The starting design is a nanobody that sits with its CDR2 across strands and loops of a bacterial target, the molybdopterin synthase sulfur carrier subunit. Every structure and binding outcome here is a computed prediction, untested by experiment.

Target sequence: MAVAIAVRVRLFARLREVAGTETEALRVPPGSTLAEVYDTLCGKHPALPHRESVRSALNQEFADWSATVAEGDEVAFIPPVSGGLRCATT

Starting nanobody: QVQLQESGGGLVQAGGSLRLSCAASGSIDGLYMYGWYRQAPGKQREFVAISIDGQTYYAGSVKGRFTISRDNAKNTVYLQMNSLEPEDTAVYYCNVAGYDDDYWGQGTQVTVSA

Folding the sequences together gives this model.
């Protein structure tokens, strides 16, 4: 069984309001992508917008959703310019 | 409601610097995100830099060379571009956004010659 890694997620504006926090620590499997980190966050906060309307950053640099995260990384999700679909409609 | 006007573009040699300005006509105090995008001929518009809640994020291709900033007294957003390369050639657009508001400038041309 793989040992989970810890990442720190920073949230802004509407994303911060939906999640109720500016930052959140998540534990994810080793080799997780930014997309998988966001999906994990959506599981905890179903009202977050779908990731197609969100921009992702890894350690203060814009990054593709397929970028992998490492132990201790800081991940940021930047809110959409306009509205988008929500995660919560599973 | 808010109009954005870019200036400071032009022709510059590779290795040179330019500072782009984006002056806002009206208050942007309720708006929390500002940024710069660019579009080269035949390419899609791409993010260059954003500032949100005091945190800055850059495209990997410009990080370390470009700096975004704001002067609240002048109601102006800046992009300092150093060590310019021919691939930085594009029209640069200023953007300021809030929860329901999204404002764009008309763009300023930056051309970097070899």
């Amino acid at each position: 069984m793989a040992v989970a890694i810890a990442v720190r997620v920073r949230l802004f504006a509407r994303l911060r309001e939906v999640a109720g926090t500016e930052t959140e620590a998540l534990r994810v499997p080793p080799g997780s992508t930014l997309a998988e980190v966001y999906d994990t966050l959506c599981g905890k906060h179903p009202a977050l917008p779908h990731r197609e309307s969100v921009r992702s950053a890894l350690n203060q640099e814009f990054a593709d959703w397929s970028a992998t995260v490492a132990e201790g990384d800081e991940v940021a999700f930047i809110p959409p310019v306009s509205g988008g679909l929500r995660c919560a409609t599973t | 409601q808010v109009q954005l006007q870019e200036s400071g573009g032009g022709l510059v040699q590779a290795g040179g610097s330019l500072r782009l300005s984006c002056a806002a006509s009206g208050s942007i105090d309720g708006l929390y995100m500002y940024g710069w995008y660019r579009q080269a001929p035949g390419k899609q518009r791409e993010f260059v830099a954003i500032s949100i809640d005091g945190q800055t994020y850059y495209a990997g291709s410009v990080k370390g060379r470009f700096t975004i900033s704001r002067d609240n007294a002048k109601n102006t957003v800046y992009l300092q571009m150093n060590s310019l390369e021919p691939e930085d050639t594009a029209v640069y657009y200023c953007n300021v956004a809030g929860y329901d508001d999204d404002y764009w400038g008309q763009g300023t041309q930056v051309t970097v010659s070899a």

Residues are numbered sequentially along each chain, not by an antibody scheme. In CDR2, Tyr57 lies on a largely nonpolar patch formed by the target's Phe12, Ala57, Gln60, Phe62, Ala76 and Ile78. The binder's Ile50 and Ile52 flank it, Tyr58 pairs its backbone with that of target Phe62, and Asp53 forms a salt bridge with target Arg16. From CDR1, Tyr32 rests on target Ala13. In CDR3, Tyr99 and Asp100 meet target Arg14, while Asp102 leans on target Val81.

Each round applies script-chosen changes to the best design so far, called the reference.

Round 1 makes D100N, and predicted affinity is essentially unchanged. Replacing the CDR3 carboxylate with a neutral amide removes the salt bridge to target Arg14, and the backbone of binder Tyr99 loses its hydrogen bond to the same arginine. These interactions seem to contribute little here, perhaps because water competes for them. The starting design remains the reference.

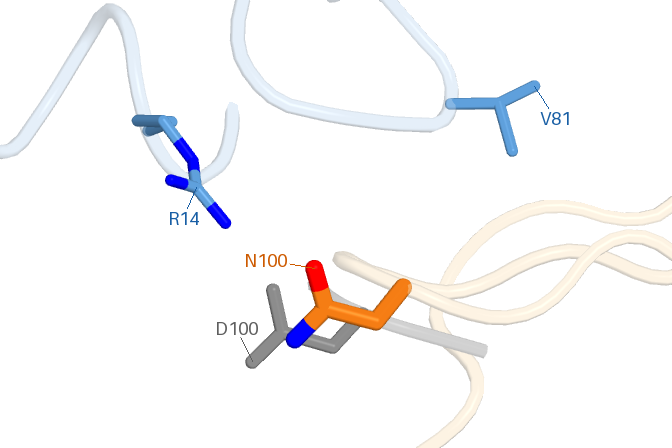
D100N near target Arg14 and Val81, with the old side chain in gray, the new one in orange and target residues in blue. The close-ups each come from a single predicted structure, whose polar contacts are dashed; the text follows the consensus of the predictions, so the two can differ.

With D53E in round 2, predicted affinity is higher. Glutamate keeps the aspartate's contact with target Phe12 and its salt bridge to Arg16, and adds a hydrogen bond to the backbone of target Ala13. The extra methylene probably lets the same charge reach both polar partners. D53E is carried forward.

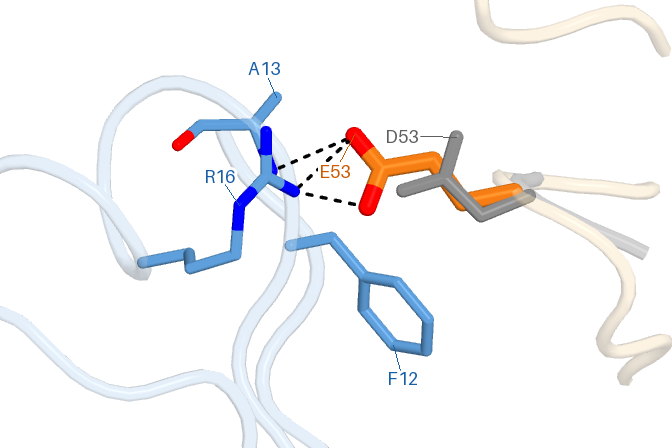
D53E beside target Phe12, Ala13 and Arg16.

Round 3 tries Y32E+D102I, and predicted affinity is lower. In CDR1, Glu32 gives up the tyrosine's contact with target Ala13 and finds no lasting partner, while binder Tyr99 also leaves that alanine. Ile102 touches target Val81, as the aspartate did. Uncovering the small nonpolar alanine is a plausible cost, though the two changes cannot be separated. Neither is kept.

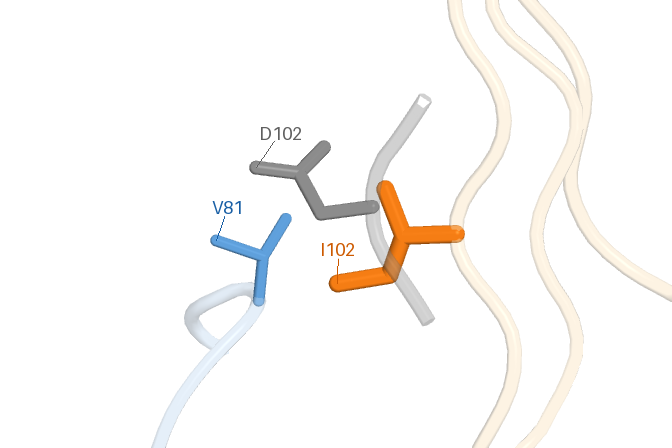
D102I next to target Val81.

Y32N+I50W+E53L+D102L, in round 4, gives lower predicted affinity. The nanobody docks differently. Trp50 spreads over target Ala57, Gln60, Glu61 and Phe62, position 102 moves from target Val81 to Phe62, and Asn32 only grazes Val81. Leu53 lies against target Ile78 and Pro79, without the glutamate's bonds to Ala13 and Arg16. The new nonpolar contacts apparently do not repay what is lost, and the reference stands.

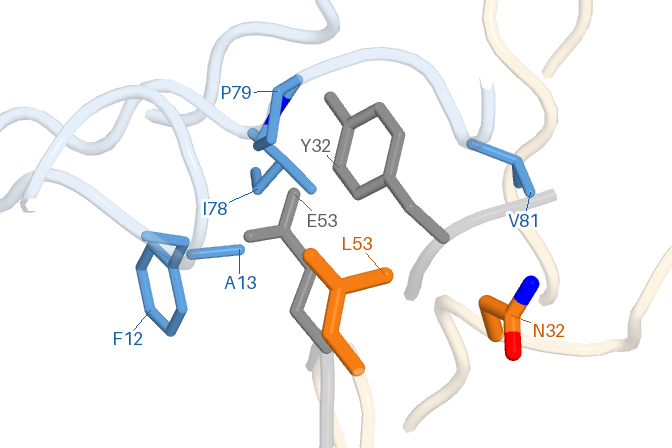
E53L and Y32N with target Phe12, Ala13, Ile78, Pro79 and Val81, the old binder superimposed on the new pose.

Round 5 combines I52L+Y57L+Y58M+G98Y, and predicted affinity is far lower. No reliable binding arrangement emerges, so there are no new contacts to read. In the reference, Ile52 and Tyr57 cover target Phe12, Tyr58 pairs with the backbone of target Gln60 and Phe62, and Gly98 has no stable partner. Reshaping so much of CDR2 may spoil its fit, and all four changes are dropped.

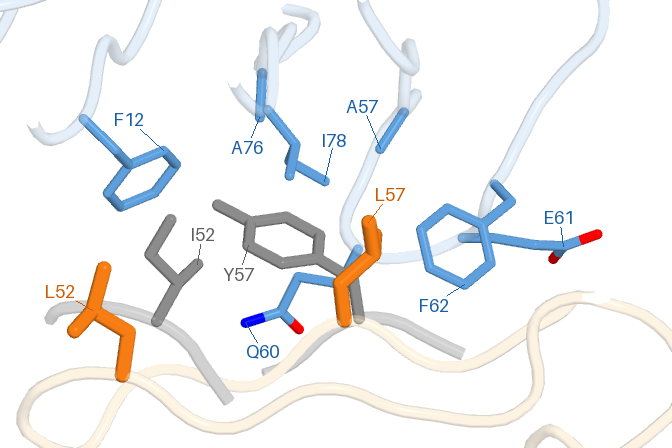
Y57L and I52L, placed on the earlier design's pose, with target Phe12, Ala57, Gln60, Glu61, Phe62, Ala76 and Ile78.

For round 6 the changes are Q55G+Y57F+Y99D+D102Q, and predicted affinity comes out higher. Phe57 covers the same patch as the tyrosine, suggesting the hydroxyl is dispensable. Asp99 trades the tyrosine's contacts with target Ala13 and Glu17 for a salt bridge to Arg14. Gly55 only skims target Arg10 and Phe12, where the glutamine rested, and Gln102 has no persistent contact.

Nearby, binder Thr56 gains hydrogen bonds to target Gln60, and Glu53 settles against target Ala13. A better-seated CDR2 and the new charge pair could both help, but no single change can claim the gain. All four enter the reference.

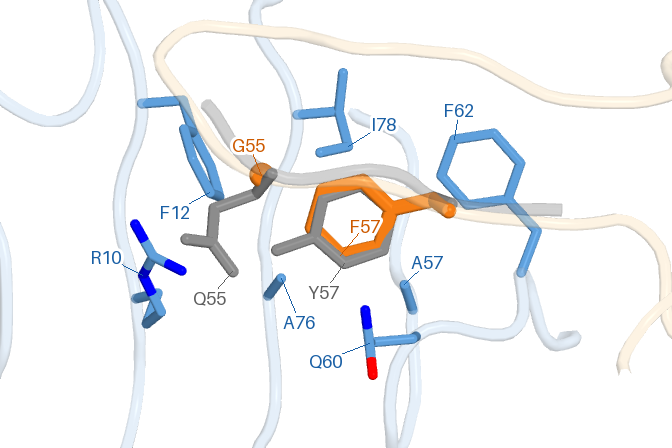
Y57F and Q55G among target Arg10, Phe12, Ala57, Gln60, Phe62, Ala76 and Ile78.

D99T alone makes up round 7, and it lowers predicted affinity. The neutral threonine cannot form the aspartate's salt bridge and merely brushes target Arg14, Val81 and Ser82. This isolated change suggests that a negative charge at this CDR3 position is useful, so Asp99 stays.

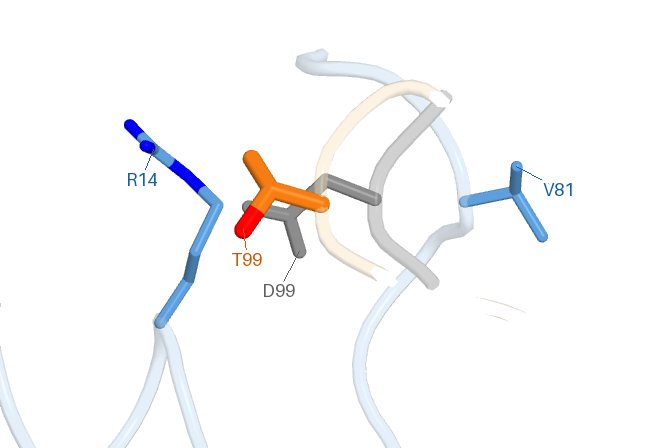
D99T near target Arg14 and Val81.

Round 8 brings Y32I+G54D+F57I+G98T, with much lower predicted affinity. Ile32 still meets target Ala13, Asp54 gains a salt bridge to target Arg10, and Thr98 just reaches target Val81. Ile57, however, loses the ring's contacts with target Phe12 and Ala76 while picking up Glu61. The binder's Ile52, Glu53 and Thr56 also shed contacts. A smaller, branched side chain may fill the patch poorly and unsettle the loop. The set is discarded.

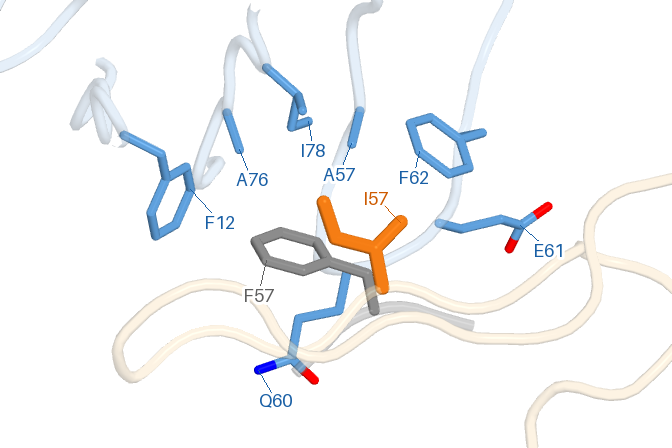
F57I against target Phe12, Ala57, Gln60, Glu61, Phe62, Ala76 and Ile78.

After I50V+I52E+E53K+D99Y in round 9, predicted affinity is far lower. The nanobody cannot be placed with confidence, leaving only the old contacts as clues. Valine shortens the side chain on target Phe62, and Glu52 puts a charge where isoleucine met target Phe12 and Pro79. Lys53 and Tyr99 remove the acids that paired with target Arg16 and Arg14. Any of these could hurt, and none is retained.

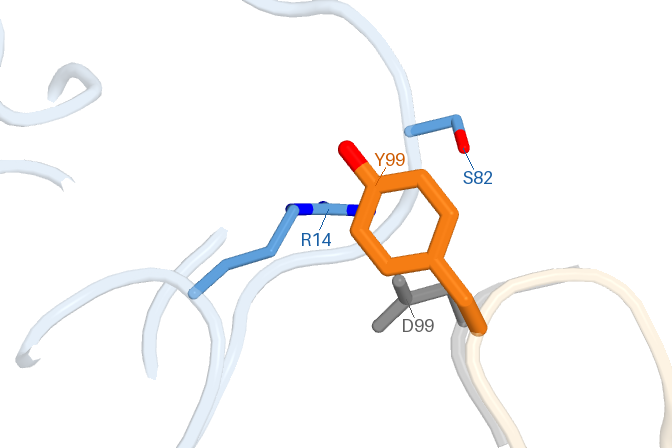
D99Y, overlaid on the earlier design's pose, with target Arg14 and Ser82.

Round 10 tests Y32A+G55T, and predicted affinity is lower. Thr55 adds a hydrogen bond to target Arg10 and sits against Phe12, both of which glycine hardly reached. Meanwhile Ala32 loses hold of target Ala13, and binder Thr56 loses a hydrogen bond to target Gln60. The losses appear to outweigh the gains, and the reference is unchanged.

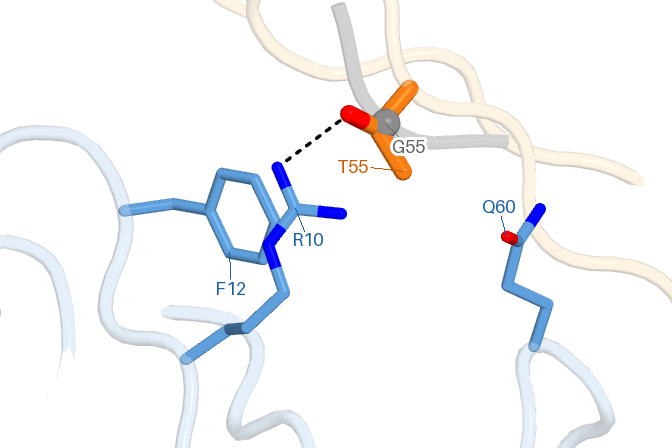
G55T beside target Arg10, Phe12 and Gln60.

In round 11, G54N+D101T yields higher predicted affinity. Where glycine had no lasting contact, Asn54 hydrogen-bonds to target Arg10, whose guanidinium is a natural donor to an amide oxygen. Position 101 makes no regular contact before or after. The new bond is the visible explanation, although an indirect effect of Thr101 on CDR3 is possible. Both changes join the reference.

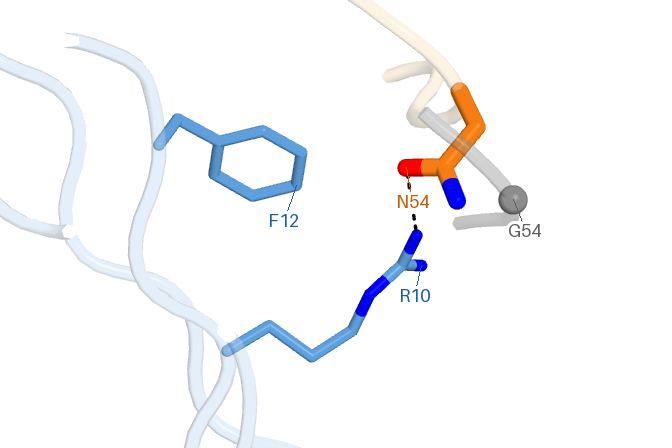
G54N with target Arg10 and Phe12.

Round 12 applies G30D+Y32V+F57I+Q102E, and predicted affinity falls a long way. Asp30, like the glycine, has no stable partner, Val32 scarcely reaches target Ala13, and Glu102 keeps the contact with target Val81 that Gln102 makes in the current reference. Ile57 again loses target Phe12 and Ala76, this time with Gln60, and binder Asn54 and Thr56 lose their hydrogen bonds. The echo of round 8 points toward the missing ring, though neither round isolates it. Nothing is carried forward.

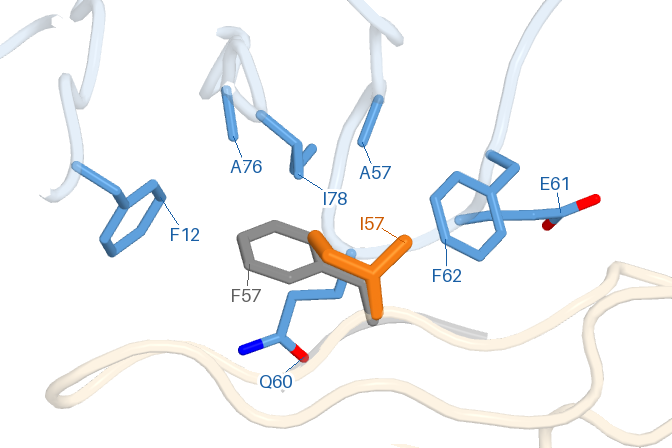
F57I amid target Phe12, Ala57, Gln60, Glu61, Phe62, Ala76 and Ile78.

T56Y+Y58R+D99W+D100S follows in round 13, and predicted affinity is much lower. Tyr56 replaces threonine's hydrogen bonds to target Gln60 with a glancing touch, and Trp99 lies on target Arg14 without a salt bridge. Arg58 preserves the backbone pairing, while position 100 remains marginal. Binder Lys63 exchanges a hydrogen bond to target Asn59 for a salt bridge to Glu61. The polar losses at 56 and 99 are likely contributors, and the reference holds.

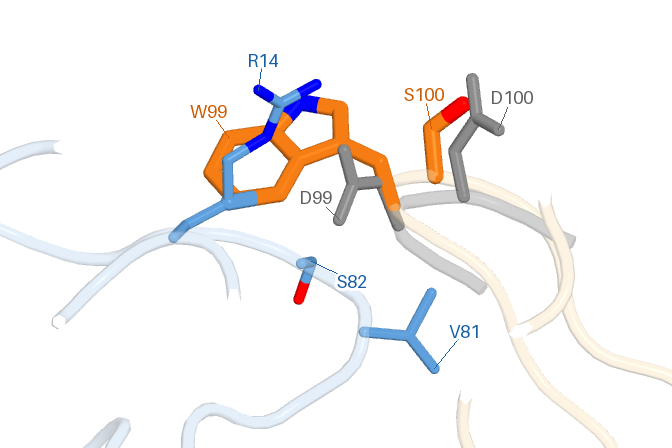
D99W and D100S near target Arg14, Val81 and Ser82.

Round 14 pairs I52Y+N54W, leaving predicted affinity far lower. No trustworthy docking is found. Ile52 had fitted against target Phe12 and Pro79, and Asn54 had bonded to target Arg10, so two large aromatics may simply crowd this part of CDR2. Both are set aside.

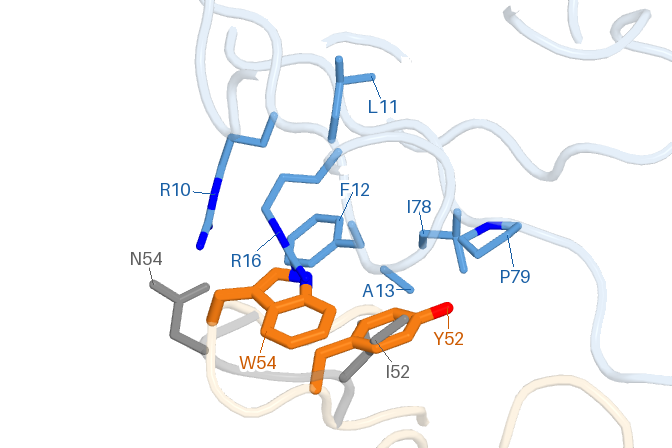
I52Y and N54W, mapped onto the earlier design's pose, with target Arg10, Leu11, Phe12, Ala13, Arg16, Ile78 and Pro79.

With E53R in round 15, predicted affinity is sharply lower. This single change leaves the nanobody without a dependable placement. Glutamate touched target Phe12, accepted a hydrogen bond from the Ala13 backbone and paired with Arg16. Arginine is bulkier, cannot accept that bond and would probably repel the target's arginine. Glu53 stays.

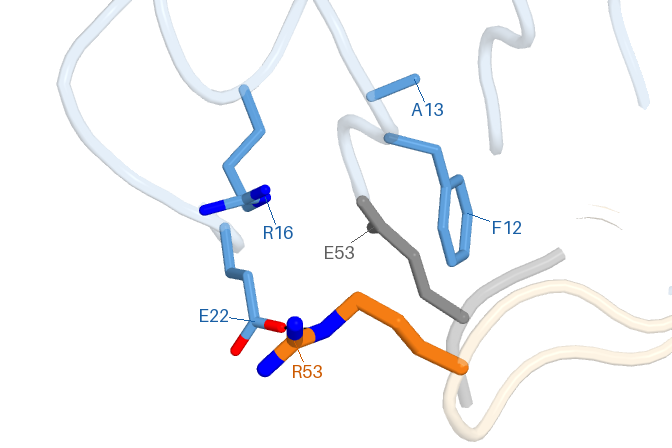
E53R with target Phe12, Ala13, Arg16 and Glu22.

Round 16 introduces I50W+Q102V, and predicted affinity is far lower. Trp50 keeps target Phe62 and extends to Val81 and Gly84, while position 102 shifts from target Val81 to Ser82 and Gly83. The binder's Tyr32, Tyr37 and Ile52 gain contacts too, but Tyr58 loses its backbone hydrogen bond with target Phe62. The bulky indole may pry that pairing apart, at a cost the added contacts do not cover. Neither change is adopted.

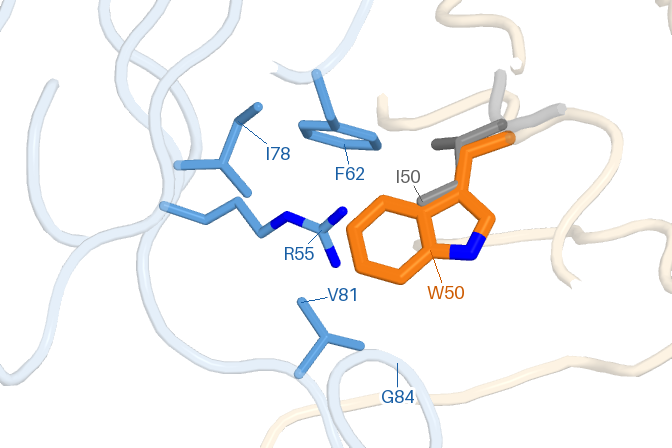
I50W among target Arg55, Phe62, Ile78, Val81 and Gly84.

N54D+D100E, in round 17, leaves predicted affinity about level. Asp54 turns the hydrogen bond with target Arg10 into a salt bridge, and position 100 swaps a faint touch on target Ser82 for one on Val81. The added attraction may be offset by the cost of stripping water from a charge. The reference keeps Asn54 and Asp100.

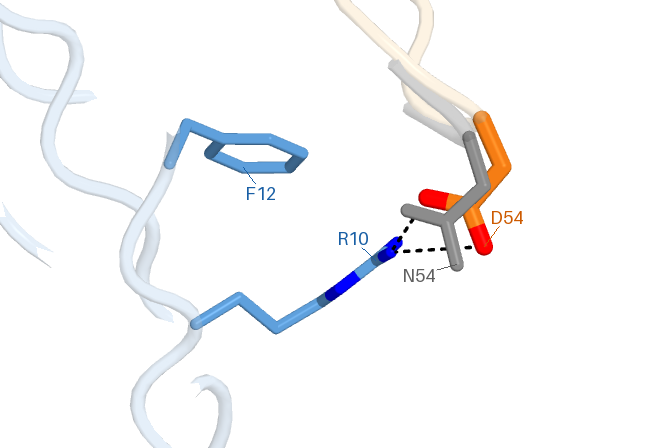
N54D beside target Arg10 and Phe12.

The best design overall is the one from round 11, carrying D53E+G54N+Q55G+Y57F+Y99D+D101T+D102Q. Its predicted affinity is far higher than that of the start, and its modelled interface is moderately confident.

Final nanobody: QVQLQESGGGLVQAGGSLRLSCAASGSIDGLYMYGWYRQAPGKQREFVAISIENGTFYAGSVKGRFTISRDNAKNTVYLQMNSLEPEDTAVYYCNVAGDDTQYWGQGTQVTVSA

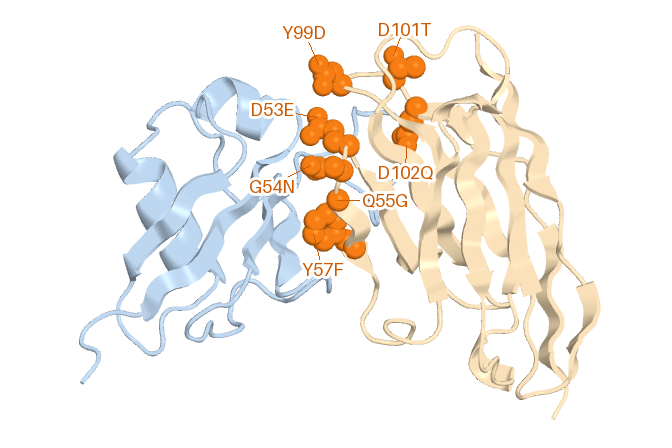
The final complex, with the target in pale blue, the binder in pale orange and side chains that differ from the start as orange spheres.

Against this target, the predictions favor a closely fitted CDR2 with a nonpolar center. That means an aromatic ring at binder position 57 over the target's Phe12 and Phe62, flanked by isoleucines at 50 and 52. Binder Thr56 bonds to target Gln60, and the backbone at 58 pairs with target Gln60 and Phe62. Tyr32 over target Ala13 also looks worth keeping, although all these preferences come from combined changes.

Around that center, the predictions favor partners for the target's arginines: glutamate at binder position 53 for Arg16, aspartate at 99 for Arg14, and asparagine or aspartate at 54 for Arg10. The first two have the support of single changes, while position 100 appears tolerant. The predictions argue against a positive charge at 53 or removing the acid at 99 and, less directly, against an aliphatic side chain at 57 or bulky aromatics at 50, 52, 54 and 56.